# Side-chain swaps in a minibinder against an integron protein

A loop aspartate, surrounded by aromatic and charged side chains of the starting minibinder, stands out at this site. It belongs to the target, an integron protein from Alphaproteobacteria, whose strands and loops meet two binder helices.

Target sequence: MFALATLAVALAGPAAQAQQARPVQVGGDGTMDACSGIGQVTGLRPGGDGFLSVRAGPDASRAEVDRLGAGTQLHLCDADGAWLGVVYADDESADCGVTSPVPGRSAYAGPCRSGWVHSRFVNIVAG

Starting binder: NPEIERLSDFIDFLYGMQQYFRRRADQEGDEEAAKIAERYEKRFLKYEAELRQLEAEEAAASANQ

Computed backbone of the complex, before any changes:
């Protein structure tokens, strides 16, 4: 029957269906801050669904990993097309480790959250 | 050469950042975006020059072997 063939073919099973996440890259040359700007969530529809989706990669078809309210501040760390790779925290005073230089460029692995947002909903408040 | 590859990857990142923020500055008149774009543009040019120097040094070293 077909179960063995399906499982064997699905050796590309859940892992293949879970598309490669595109981690937000942070860091630079050891002299620039790990992320270069501050944005703020804006332009959300008033009433009921005022949130900005955070995605696992720079594409609206990627998994939603978080939802952000208006006014949320974002470190601007990465970009791909119309999408910004951001680092942020629930507490805006939290130290995400991206406002100072870090050695080299690497996927964000600090204590804060990260992901991709559509830049149409991001106002750049400090460049 | 891993050093050249790492620098080349970093230059691609710098280019992507300057392209995004320059486009936003131009399309929306966004002065904060322009500041970010300028920083990445300057670093992009710096590290492109550094990469070319590193490649020339590697070529010279290989020619002497």
């Amino acid at each position: 029957m077909f179960a063995l063939a399906t499982l064997a073919v699905a050796l590309a099973g859940p892992a293949a269906q879970a598309q490669q996440a595109r981690p937000v890259q942070v860091g630079g040359d050891g002299t620039m801050d790990a992320c270069s700007g501050i944005g703020q969530v804006t332009g959300l529809r008033p009433g009921g669904d005022g949130f900005l989706s955070v995605r696992a990669g720079p594409d609206a078809s990627r998994a939603e990993v978080d939802r952000l309210g208006a006014g949320t501040q974002l470190h601007l760390c990465d970009a791909d097309g119309a999408w910004l790779g951001v680092v942020y925290a629930d507490d805006e005073s939290a130290d995400c480790g991206v406002t100072s230089p870090v050695p080299g460029r690497s996927a964000y692995a600090g204590p804060c959250r990260s992901g991709w947002v559509h830049s149409r909903f991001v106002n750049i408040v400090a460049g | 050469n891993p050093e050249i590859e790492r620098l080349s990857d970093f230059i691609d990142f710098l280019y992507g950042m300057q392209q995004y923020f320059r486009r936003r500055a131009d399309q929306e008149g966004d002065e904060e975006a322009a500041k970010i774009a300028e920083r990445y543009e300057k670093r992009f040019l710096k590290y492109e020059a550094e990469l070319r120097q590193l490649e020339a040094e590697e070529a010279a070293a290989s020619a002497n072997q």

All structures and binding outcomes here are computed predictions, not measurements. Each candidate makes one swap in the template, the best design so far.

## Y20F

Binder Tyr20, on helix 1, rests against target Ala79, Leu84 and Ser119 and hydrogen-bonds to that serine. What does removing its hydroxyl do?

Predicted affinity rises, and Y20F enters the template. Phe20 keeps the packing without the hydrogen bond, suggesting that the hydroxyl does not repay the cost of leaving water.

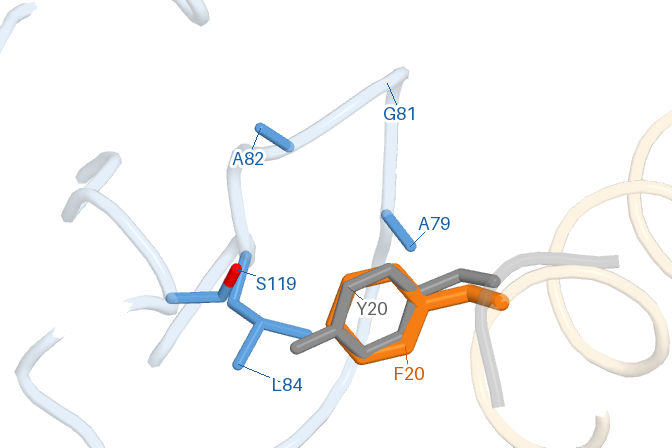
Y20F beside target Ala79, Leu84 and Ser119, with the old side chain gray, the new one orange and target residues blue. Dashes in these pictures mark polar contacts in a single prediction; the text follows the consensus of the predictions, so the two can differ.

## R39A

On helix 2, binder Arg39 hydrogen-bonds to the backbone of target Ser36. How does alanine compare?

It ranks lower, so arginine stays. Ala39 makes no lasting target contact, and binder Ile36 also loses touch with that serine. The long side chain probably secures this stretch of helix.

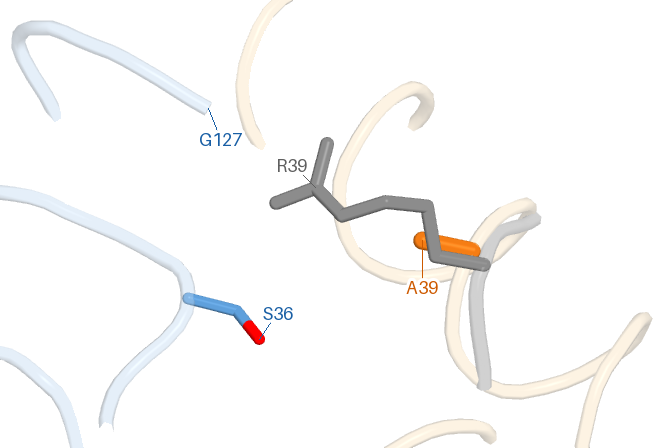
R39A near target Ser36 and Gly127.

## F21Y

Binder Phe21 lies against target Leu76 and Ile124. What if its ring gains a hydroxyl?

Predicted binding holds about level, and the template keeps phenylalanine. Tyr21 gives up target Leu76 but hydrogen-bonds to target Ser36, while neighboring contacts rearrange. Gains and losses may cancel.

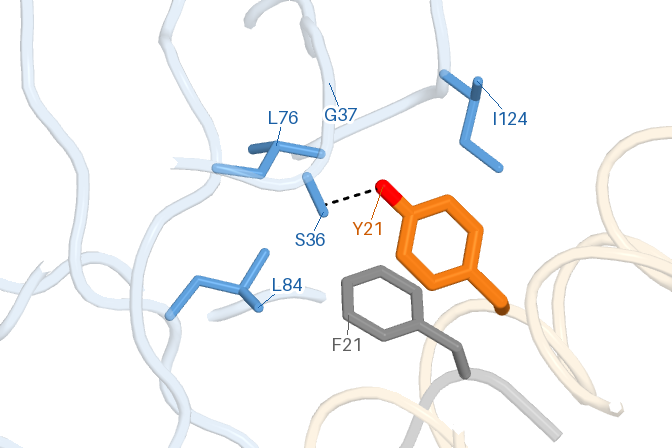
F21Y among target Ser36, Leu76 and Ile124.

## F10N

Binder Phe10 covers target loop residues Gly28, Asp29 and Arg105. How does a small, polar asparagine fare?

The candidate ranks about the same and is set aside. Asn10 only grazes those residues, but binder Phe13 picks up target Gly28, perhaps compensating.

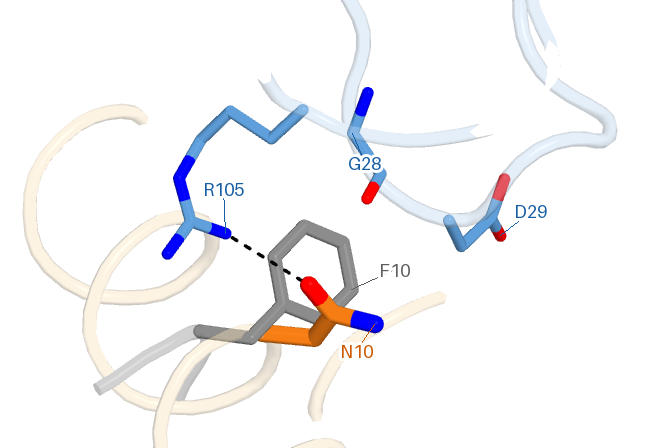
F10N beside target Gly28, Asp29 and Arg105.

## R39Y

What happens when tyrosine replaces binder Arg39, the hydrogen-bond partner of target Ser36's backbone?

The swap is expected to hurt and is dropped. Tyr39 leans on target Met32 and Ser36 and bonds to the backbone of target Asp33. These contacts apparently cannot replace arginine's own bond or its charge.

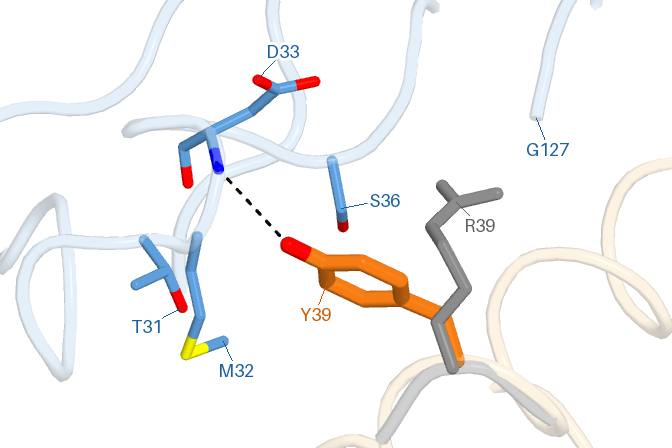
R39Y with target Met32, Asp33 and Ser36.

## R24W

Binder Arg24 hydrogen-bonds to the target backbone at Ser119 and Val122 and touches Ile124. What does tryptophan do here?

Predicted affinity scarcely moves, and Arg24 remains. Trp24 spreads over target Leu84, Ser119, Val122 and Ile124, so broad packing seems to offset the lost bonds.

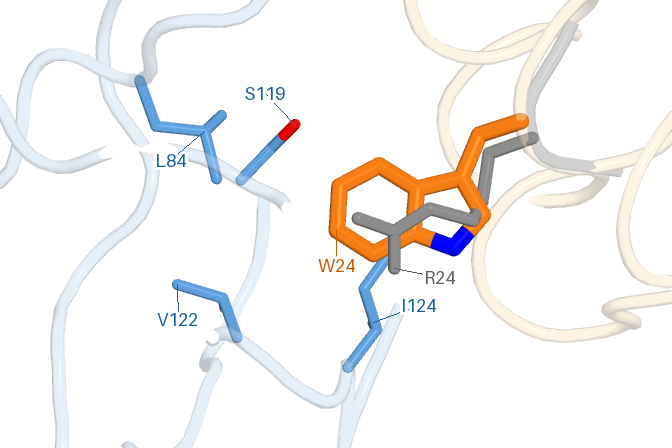
R24W against target Leu84, Ser119, Val122 and Ile124.

## F20M

Binder Phe20 sits on target Ala79, Leu84 and Ser119. How does flexible methionine compare with the ring?

The two perform alike in silico, leaving the template unchanged. Met20 retains those partners and adds target Ala82 and Trp83, suggesting that this patch accepts a nonpolar side chain without a ring.

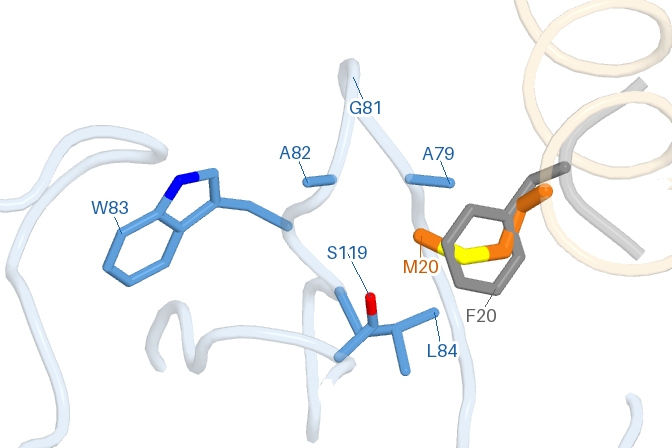
F20M with target Ala79, Ala82, Trp83, Leu84 and Ser119.

## F20I

Isoleucine is also nonpolar. What if it takes binder Phe20's place against target Ala79, Leu84 and Ser119?

Predicted affinity falls sharply, so Phe20 stays. Ile20 trades target Ala79 for Ala82, and the binder shifts: its Phe10, Met17 and Phe21 lose target Asp29, Asp78 and Leu76, respectively. Unlike tyrosine, phenylalanine and methionine, isoleucine branches right beside the backbone, a shape that probably fits poorly here.

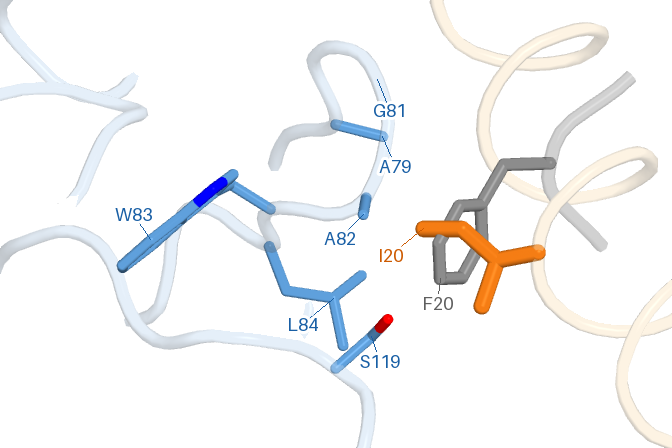
F20I near target Ala79, Ala82, Leu84 and Ser119.

## E32Y

Binder Glu32 touches target Ile124 and Ala126 and hydrogen-bonds to the backbone of target Gly127. What comes of an aromatic replacement?

The ranking is essentially unchanged, and glutamate is retained. Tyr32 lies along the target from Ile124 to Gly127, apparently exchanging the bond for packing of similar worth.

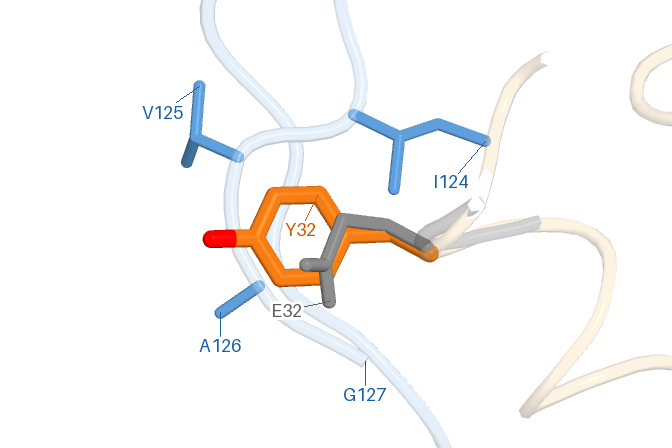
E32Y along target Ile124, Val125, Ala126 and Gly127.

## Y40I

Binder Tyr40 presses against target Met32 and Ser36. How does the shorter isoleucine fare?

It underperforms in silico and is not kept. Ile40 leaves target Met32 and only brushes the serine, so it may surrender packing without offering anything in return.

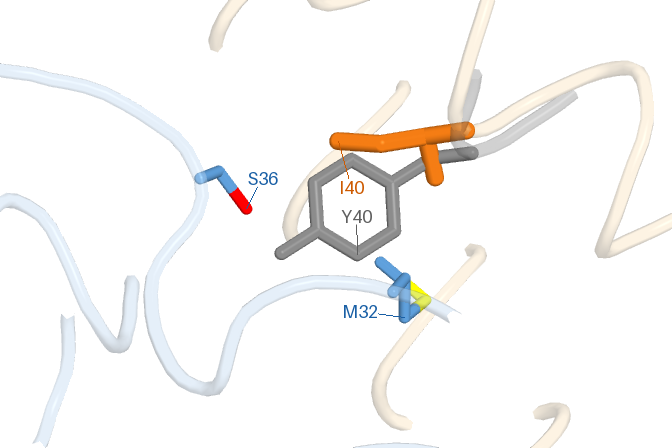
Y40I beside target Met32 and Ser36.

## R39N

Binder Arg39 donates a hydrogen bond to target Ser36's backbone. What happens with asparagine, another donor?

This swap is predicted to diminish binding, and arginine again stays. Asn39 has no stable target partner, and binder Ile36 loses the serine too. Together with alanine and tyrosine, this points to a need for arginine's combination of reach, bonding geometry and charge.

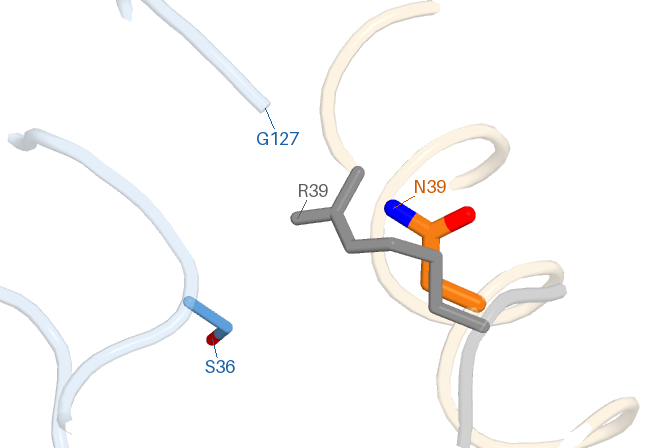
R39N near target Ser36 and Gly127.

## I36A

Binder Ile36 nestles against target Ser36 and Gly127. What follows from trimming it to alanine?

The candidate ranks far lower and is discarded. Ala36 retains only target Gly127, while binder Glu32 loses its packing against target Ile124 and Ala126. Isoleucine's bulk likely fills a space that helps seat helix 2.

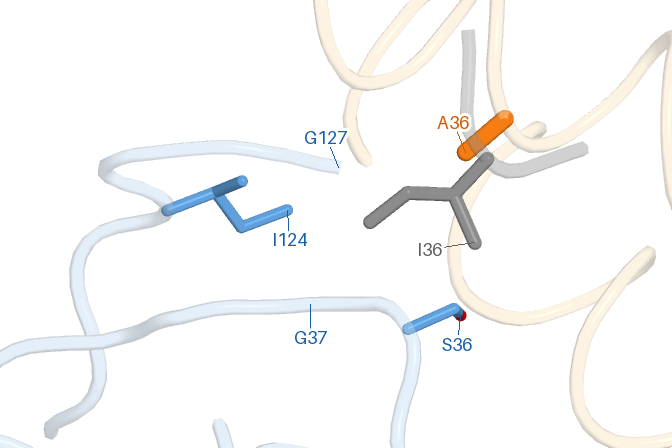
I36A among target Ser36, Gly37, Ile124 and Gly127.

## G16R

Binder Gly16, on helix 1, has no persistent contact with the target. What does installing an arginine do?

It is predicted to boost binding, and G16R joins Y20F in the template. Arg16 forms a salt bridge with target Asp78, hydrogen-bonds to the backbone of target Ala79 and rests on target Asp80. These gains seem to outweigh the nearby like charge of target Arg22. Replacing glycine may also steady the helix.

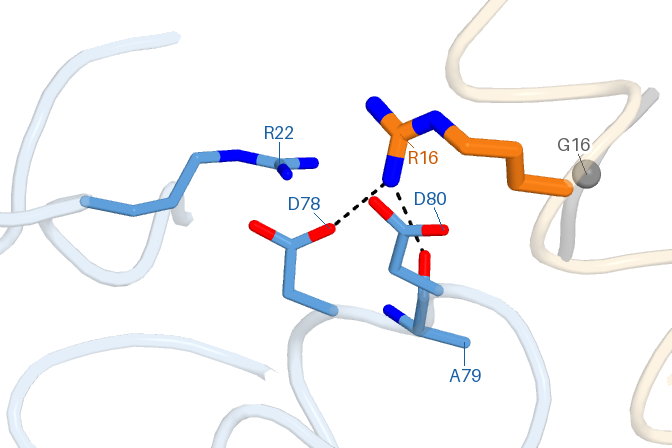
G16R with target Arg22, Asp78, Ala79 and Asp80.

## E32V

In this template, binder Glu32 touches target Ala126 and bonds to target Gly127's backbone. How does valine compare?

Modeled binding is much the same, so Glu32 remains. Val32 loses the bond but contacts target Ile124 and Ala126. As with tyrosine, packing appears to be an even trade.

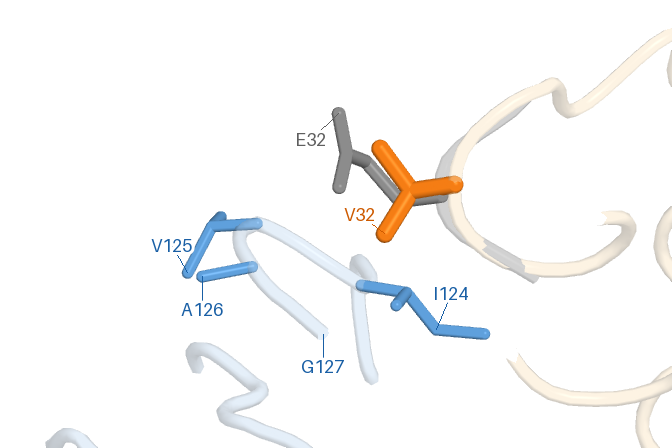
E32V beside target Ile124, Ala126 and Gly127.

## Y40A

Binder Tyr40 still lies against target Met32 and Ser36, and now hydrogen-bonds to the serine. What if only a methyl group remains?

The candidate outperforms the template in silico, and Y40A is carried forward. Ala40 has no regular target contact; elsewhere, binder Phe21 gains target Leu84 and binder Met17 loses target Cys77. The contacts do not explain the gain. Alanine favors helices more than tyrosine or isoleucine does, which may matter, though the isoleucine result comes from an earlier template.

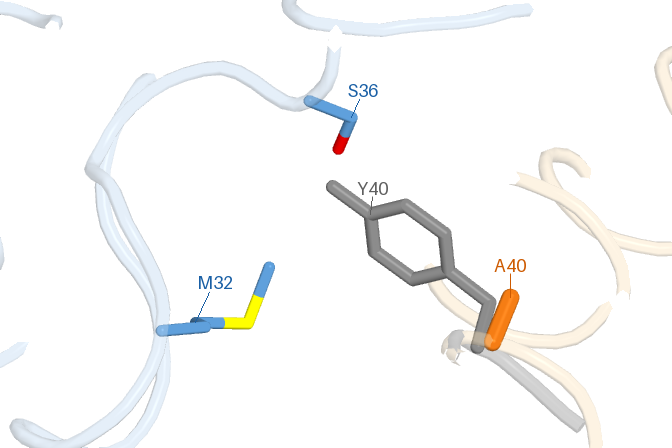
Y40A near target Met32 and Ser36.

## Y47A

Binder Tyr47 both touches and hydrogen-bonds to target Asp29, the loop aspartate. What does the same trimming do here?

Predicted affinity stays about even, and the template keeps tyrosine. Ala47 no longer reaches the target, and binder Phe10 loses target Arg105, suggesting that these contacts contribute little overall.

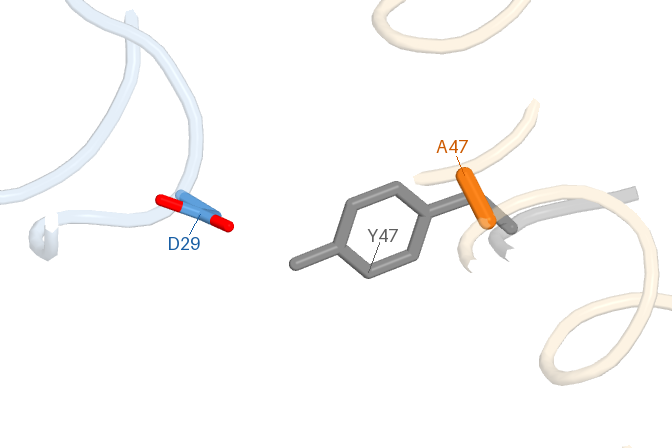
Y47A beside target Asp29.

## G16R/Y20F/Y40A

The best design overall carries these three swaps. It ranks far higher than the start, and its interface is predicted with confidence.

Final binder: NPEIERLSDFIDFLYRMQQFFRRRADQEGDEEAAKIAERAEKRFLKYEAELRQLEAEEAAASANQ

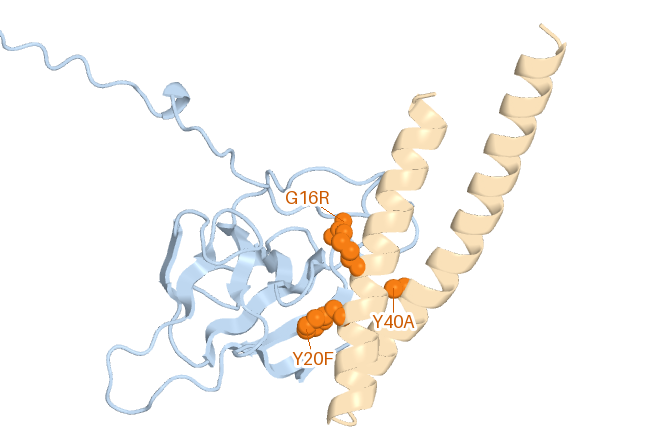
The final complex, with the target pale blue, the binder pale orange and the G16R/Y20F/Y40A side chains as orange spheres.

On binder helix 1, the predictions favor arginine at position 16, facing target Asp78, and phenylalanine or methionine at 20, over target Ala79 and Leu84. On helix 2, they favor Ile36 for its bulk and Arg39 for its reach to the backbone of target Ser36, with a small alanine at 40. Binder positions 10, 21, 24, 32 and 47 touch the target but tolerate the individual swaps tried.

The predictions argue most strongly against isoleucine at binder position 20 and alanine at 36. They also disfavor replacing Arg39, placing isoleucine at 40, and keeping tyrosine at 20 or 40 merely for its hydrogen bond.